# Refining a nanobody against a PilZ domain-containing protein

The starting design was a 116-residue nanobody with no reliably predicted position on its target, a PilZ domain-containing protein from Subtercola. Every structure and outcome here was computed, so the comparisons reflect predicted interface quality and not measured affinity.

Target sequence: MLARRTSAPPSSLRPMPPPAPTSNPDAEPAYAVPLRVDRGAAPVYRIINVGHEPLDGLTFSLIGSGVMQTGSPRRLDVGGTLDVIIRGEDLARRSVLVVRWFRPSGDEYLWRVSF

Starting nanobody: EVKLVESGGGLVQPGGSLRLSCAASGSLSSFVLVGWYRQTPGKQRDLVADITINGNTIYGDSVKGRFTISRDNTKNTVYLQMNSLKPEDTAVYYCYGVDHDNNEYWGQGTQVTVSS

Predicted structure:
């Protein structure tokens, strides 16, 4: 599963990206999602950094039905874990968890997680 | 290629103890996460316990306080100490690991039977 690097939305100050004549970190090859979600102890969902580097600014958003306890953005070191409590009926059908993080490079990524 | 090999299963009386071992053929650092699932016939595998490369642990609700997961980096082995065993703990116990690319690896399973 591949994480999509977020980019700034198009604006009047940022036309369509130019052809790749510039060195652009955004052109980095596919980046595998470095997170695992353990659903086995619902309503507690454990997020684990299973990648190669620490992640910063880890935050969560719940789209759809349900209630999520939220906290401040977290740093998550390799092998580190974070619990998110999410309650609701039929979360797998009615809801999506969006996970946001930053790599050490400062690049922002989003991952849509189905329950 | 890295492999996981379980040992230590067997027959034990209720209230007894058993220690499972899971040896990695390479370094445990190949895995960000290692641990144990168990399965009874006709049911899905349930999380028993796991431990991350930096020592964080989690336990299934039914085994908390009775089971302890640990790792020995010098032997590249993860242990599951099972105390106060109950007939409900009877299952095939599978070692598993997750590498740094989120690939899962599973052992062959070892039978644990708790019976008088």
């Amino acid at each position: 599963m591949l994480a999509r690097r977020t980019s700034a939305p198009p604006s009047s100050l940022r036309p369509m990206p130019p052809p790749a004549p510039t060195s652009n970190p955004d052109a980095e090859p596919a980046y595998a999602v470095p997170l695992r979600v353990d659903r086995g102890a619902a309503p507690v969902y454990r997020i684990i950094n299973v990648g190669h580097e620490p992640l910063d600014g880890l935050t969560f958003s719940l789209i759809g039905s349900g209630v999520m306890q939220t906290g401040s953005p977290r740093r998550l070191d390799v092998g580190g874990t974070l619990d998110v409590i999410i309650r609701g009926e039929d979360l797998a059908r009615r809801s999506v968890l969006v996970v946001r993080w930053f790599r050490p490079s400062g690049d922002e990524y989003l991952w849509r997680v189905s329950f | 290629e890295v492999k996981l090999v379980e040992s230590g299963g067997g027959l034990v009386q209720p209230g007894g103890s058993l220690r499972l071992s899971c040896a990695a053929s390479g370094s445990l650092s190949s895995f960000v996460l290692v641990g144990w699932y168990r399965q009874t016939p006709g049911k899905q595998r349930d999380l028993v316990a796991d431990i991350t490369i930096n020592g964080n642990t989690i336990y299934g609700d039914s085994v908390k306080g009775r089971f302890t997961i640990s790792r020995d980096n010098t032997k590249n082995t993860v242990y599951l100490q099972m105390n106060s065993l109950k007939p409900e703990d009877t299952a095939v116990y599978y070692c598993y690991g997750v590498d740094h690319d989120n690939n899962e690896y599973w052992g062959q399973g070892t039978q644990v039977t708790v019976s008088s």

Residues are numbered sequentially along each chain, without an antibody numbering scheme. All replacements were in the binder, whose three recognition loops are CDR1, CDR2 and CDR3. Each step was built on, and compared with, the best design so far, called the current lead.

1. V98I+E104F enlarged a hydrophobic side chain in CDR3 and exchanged an acid in the same loop for an aromatic ring. With the pose uncertain, neither original residue had assignable contacts. The variant scored below the starting design, and the added hydrophobic surface brought no dependable pose.

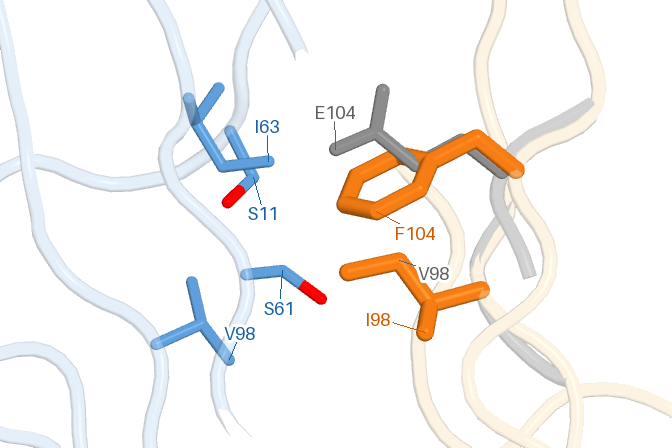
V98I+E104F near target Ser11, Ser61, Ile63 and Val98, with the old binder laid onto the new pose, old side chains in gray, new ones in orange and target residues in blue. Throughout, dashed lines are the polar contacts of just the one model drawn; the text follows the consensus of the predictions, so the two can differ.

2. V98I+E104S paired the same isoleucine with a small, polar serine in place of binder Glu104. This also scored below the current lead and left the placement unresolved. Both pairs added Ile98 and removed the acid, so either shared change could have been the cost.

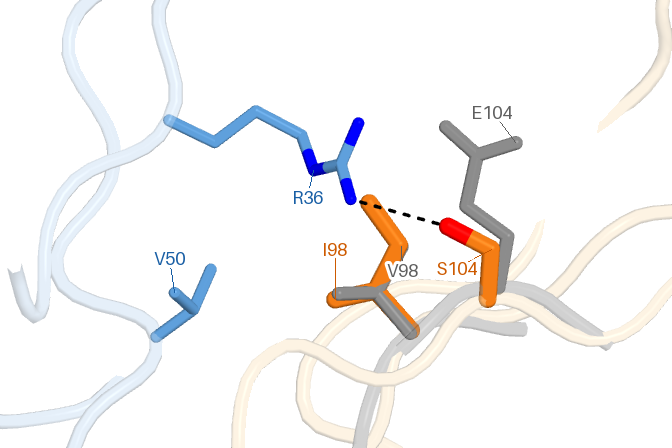
V98I+E104S with target Arg36 and Val50.

3. D50G+N102L removed the acidic side chain of Asp50 in CDR2 and made Asn102 in CDR3 hydrophobic; neither had a known partner. The result fell below the current lead. No trustworthy contacts emerged to explain why.

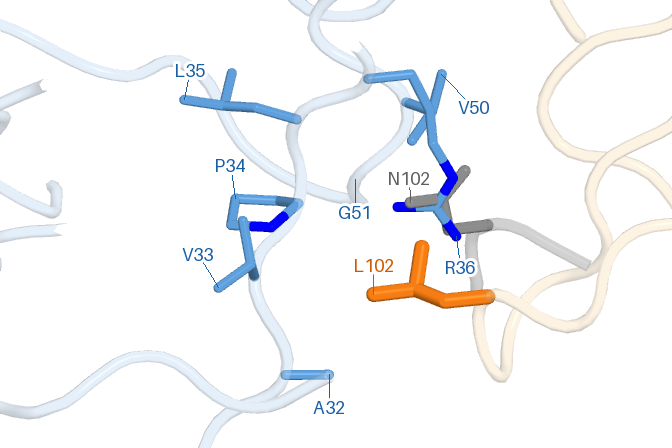
N102L with target Ala32 through Arg36, Val50 and Gly51.

4. N56G+N102H replaced two binder asparagines, one in CDR2 with flexible glycine and one in CDR3 with a histidine ring. The pair scored below the current lead. The pose remained doubtful, and the two effects could not be separated.

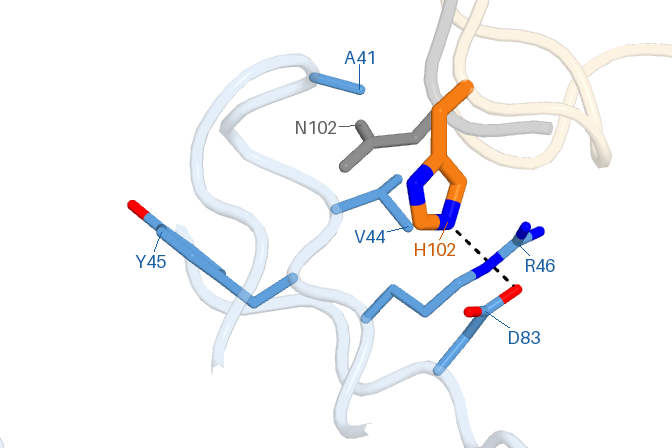
N102H near target Ala41, Val44, Tyr45, Arg46 and Asp83, with the old binder laid onto the new pose.

5. V32I+D50G lengthened a hydrophobic side chain in CDR1 and again removed the acid at binder position 50. It came in below the current lead, still without a settled pose. Losing Asp50 was a possible cause shared with step 3, but was not tested alone.

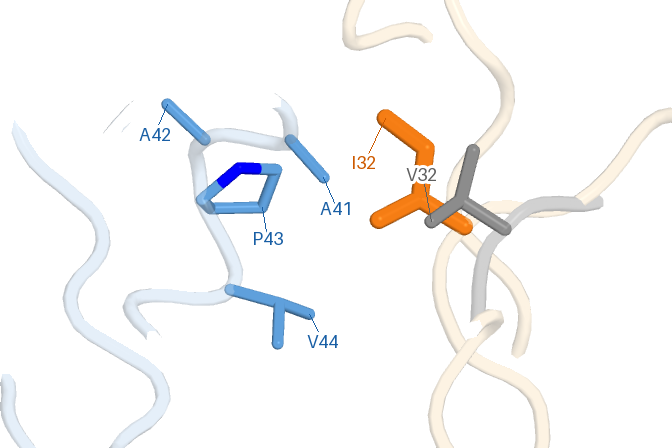
V32I near target Ala41 through Val44, with the old binder laid onto the new pose.

6. T52D+N54Y put an acid and a large aromatic group in place of two neutral, polar CDR2 residues. This variant scored below the current lead. Its placement was too uncertain to support a structural explanation.

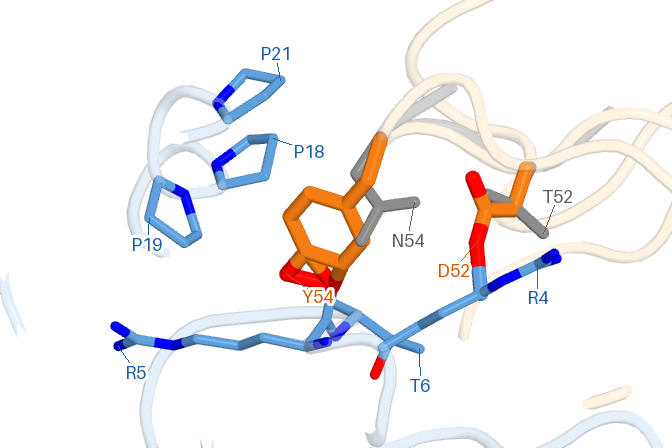
T52D+N54Y near target Arg4, Arg5, Thr6, Pro18, Pro19 and Pro21, with the old binder laid onto the new pose.

7. D101F+N102E made binder Asp101 aromatic and moved the negative charge one position along CDR3. The design ranked below the current lead. Contacts could be assigned neither before nor after the change.

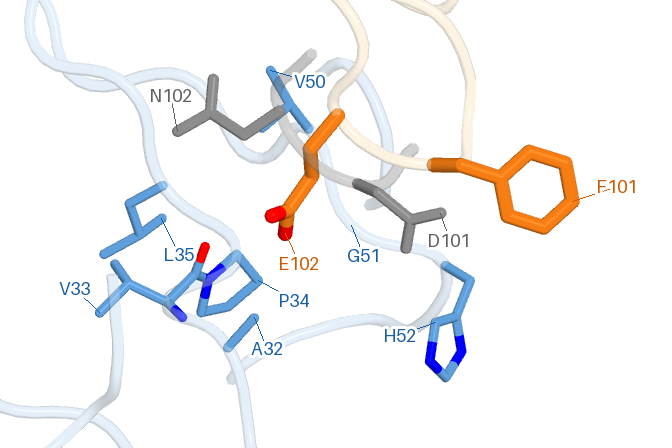
D101F+N102E with target Ala32 through Leu35 and Val50 through His52.

8. N54R exchanged a short CDR2 amide, with no established partner, for a long, positively charged side chain. It scored below the starting design, which remained the current lead. Either size or charge might have mattered, but there was no firm pose to judge from.

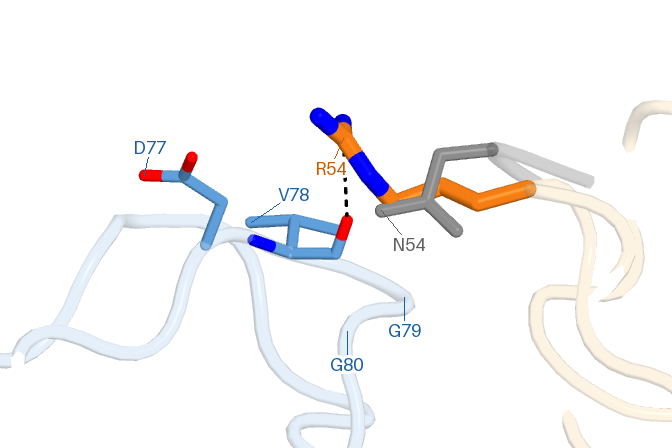
N54R with target Asp77 through Gly80.

9. I58S replaced a bulky hydrophobic CDR2 residue, likewise without assignable contacts, with a small hydroxyl-bearing one. The variant scored far above the current lead and took its place. The nanobody now had a credible pose, in which its Ser58 lay against target Arg46 and hydrogen-bonded to it. Serine probably suited this charged neighbor better than isoleucine, although removing bulk may have mattered as much as adding the bond.

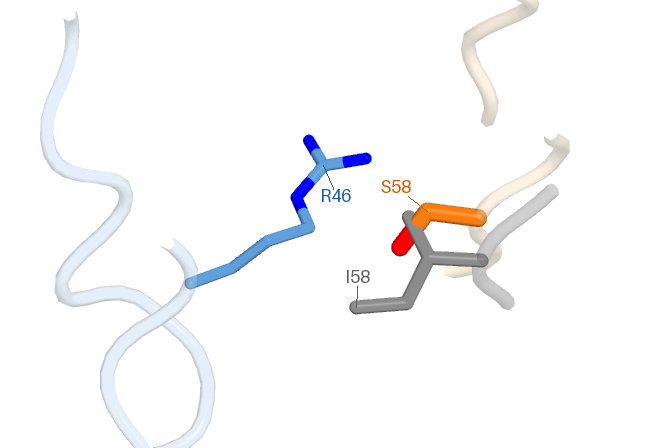
I58S with target Arg46.

10. V98I+H100Y enlarged two CDR3 residues in the Ser58 design. Binder Val98 had rested against target Arg36 and Val50. Binder His100 had contacted target Gly51 and His52, hydrogen-bonding to the Gly51 backbone and, through its own backbone, to His52. The pair scored below the current lead and was dropped. Ile98 kept the same partners, while Tyr100 additionally reached target Val78 but lost the bond to Gly51. That bond may have been worth more than the added contact, though Ile98 could also have contributed.

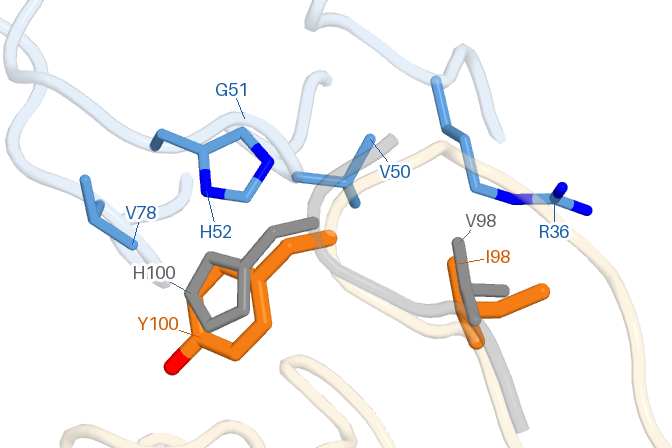
V98I+H100Y with target Arg36, Val50, Gly51, His52 and Val78.

11. V34A+N54S shortened one side chain each in CDR1 and CDR2. Binder Val34 had made no persistent target contact, whereas Asn54 had touched target Gly79 and hydrogen-bonded to the backbone of target Val78. Scoring above the current lead, the pair was carried forward. Ser54 still touched Gly79 and now bonded to that residue's backbone, while Ala34 had no lasting partner. CDR3 contacts shifted too: binder His100 gained a bond to the target Val50 backbone, and binder Glu104 settled against target Arg36. Binder Val98 lost contact with Val50, and target His52 lost its bonds to binder Asp101 and the His100 backbone. The smaller side chains may have let the nanobody reseat itself, but neither could be credited alone.

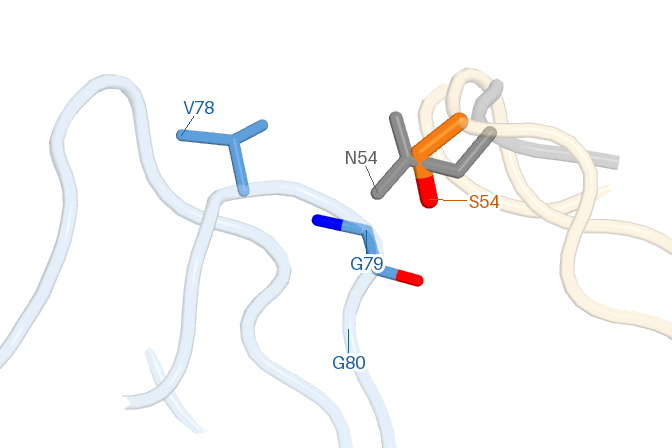
N54S with target Val78, Gly79 and Gly80.

12. F31L+V32P changed adjacent CDR1 residues. Binder Phe31 had lacked a steady target partner, and Val32 had leaned on target Val50. The variant scored above the current lead, and both replacements were kept. Pro32 preserved the Val50 contact, and Leu31 made no regular contact. In CDR3, Asn102 gained a hydrogen bond to the backbone of target Val33, giving up its bond to target Arg36 and its contact with Val50. Proline restricts backbone motion and may have steadied a useful loop shape, although its effect was not separated from that of leucine.

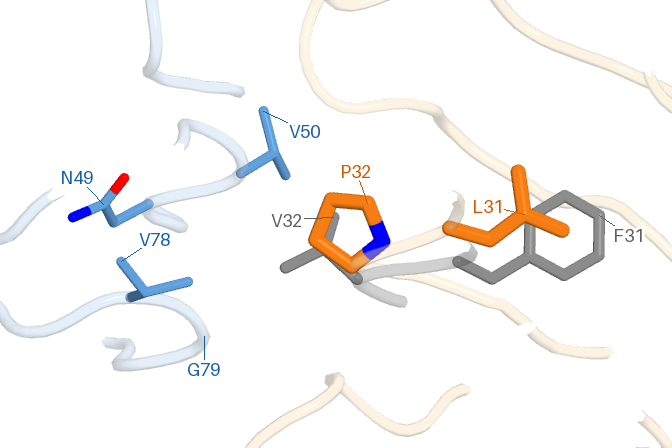
F31L+V32P with target Asn49, Val50, Val78 and Gly79.

13. S54A removed the hydroxyl from binder Ser54, which had both touched target Gly79 and hydrogen-bonded to its backbone. The design scored about level with the current lead, so serine stayed. Ala54 kept the close contact without the bond, and binder Asn102 regained its bond to target Arg36. The hydroxyl therefore seemed dispensable, or its loss was offset elsewhere.

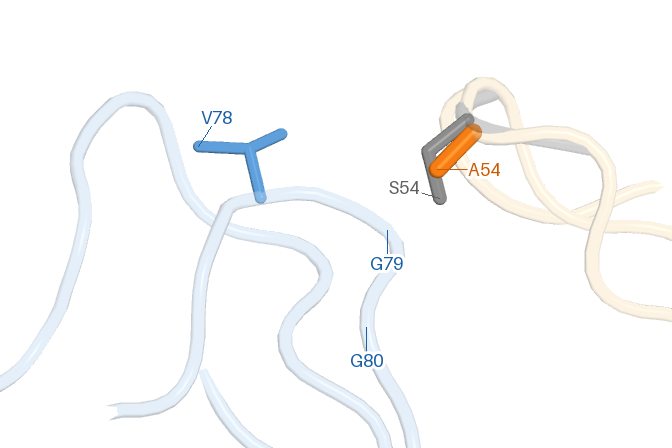
S54A with target Val78, Gly79 and Gly80.

14. S54T added a methyl branch to the same serine beside target Gly79. This replacement scored below the current lead and was discarded. Thr54 kept the backbone hydrogen bond but no longer nestled against Gly79, while binder Asn102 again bonded to target Arg36. Taken with alanine, the result suggested that a snug fit mattered more here than the hydrogen bond. Glycine has no side chain, and a branched neighbor may be less able to approach it closely.

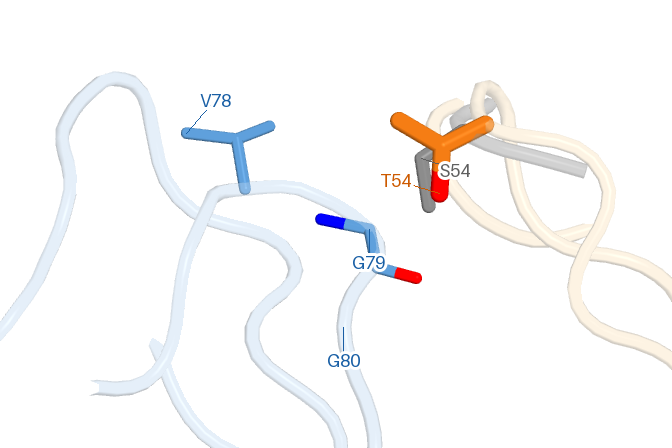
S54T with target Val78, Gly79 and Gly80.

15. T52I+S58N enlarged two CDR2 residues. Binder Thr52 had sat against target Gly79 and bonded to its backbone, while Ser58 by now only grazed target Arg46. The pair landed far below the current lead and was not kept. Asn58 made fuller contact with Arg46, and Ile52 still touched Gly79 but lost the hydrogen bond. Binder Ser54 and Asn56 also lost their bonds to Gly79, and Ser54 no longer lay against it. Disruption of this whole network was the likely cause, plausibly through loss of the Thr52 hydroxyl, though a role for Asn58 could not be excluded.

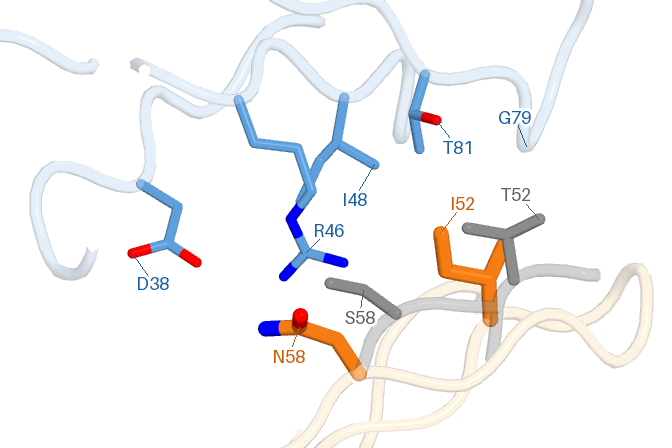
T52I+S58N with target Asp38, Arg46, Ile48, Gly79 and Thr81.

16. V98S put a smaller, polar residue in place of the CDR3 valine that rested on target Arg36. It scored below the current lead, so valine was retained. Ser98 only brushed Arg36. Arginine has a hydrocarbon stem beneath its charged tip, and valine probably offered a nonpolar surface that serine could not match.

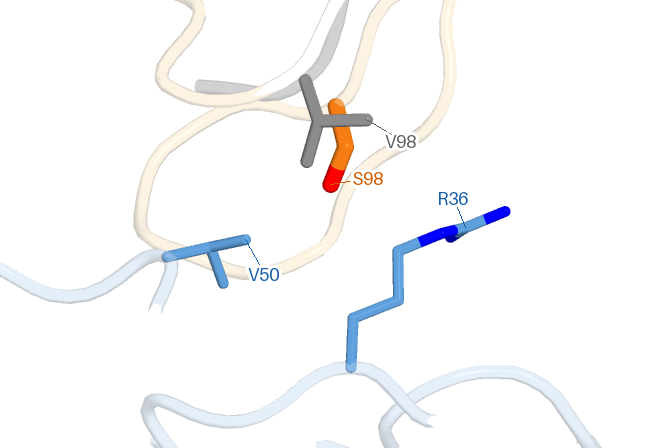
V98S with target Arg36 and Val50.

The best design was the one from step 12, carrying F31L+V32P+V34A+N54S+I58S. It scored far above the starting nanobody, and its interface was predicted with confidence.

Final nanobody: EVKLVESGGGLVQPGGSLRLSCAASGSLSSLPLAGWYRQTPGKQRDLVADITISGNTSYGDSVKGRFTISRDNTKNTVYLQMNSLKPEDTAVYYCYGVDHDNNEYWGQGTQVTVSS

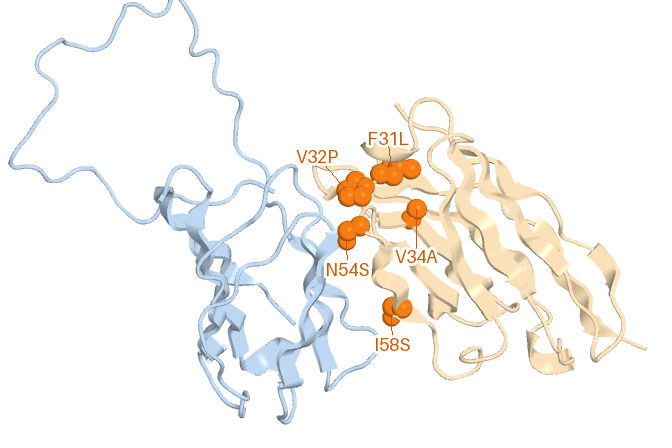
The whole final complex, with the target in pale blue, the binder in pale orange and the side chains that differ from the start as orange spheres.

Against this target, the predictions favored compact polar side chains that met exposed loop backbone. In CDR2, Thr52, Ser54 and Asn56 converged on the backbone of target Gly79. Position 54 did best when small and unbranched, with alanine serving about as well as serine. In CDR3, His100 bonded to the backbone of target Val50 and Gly51, and Asn102 to that of target Val33 and Leu35.

The target's arginines were met by acids and its nonpolar surfaces by modest hydrophobic groups. Binder Glu104 formed a salt bridge with target Arg36, which binder Val98 also supported, and binder Pro32 lay against target Val50. Binder Asp50 paired with target Arg46, despite the nearby like charge of target Asp38. At binder position 58, serine was strongly favored over isoleucine even though its final contact was slight.

The predictions disfavored branching or a long, charged side chain at binder position 54, and a small polar residue at 98. With less certainty, because the replacements came in pairs, they also argued against removing the acids at 50 and 104, or trading the backbone-directed hydrogen bonds of Thr52 and His100 for extra bulk.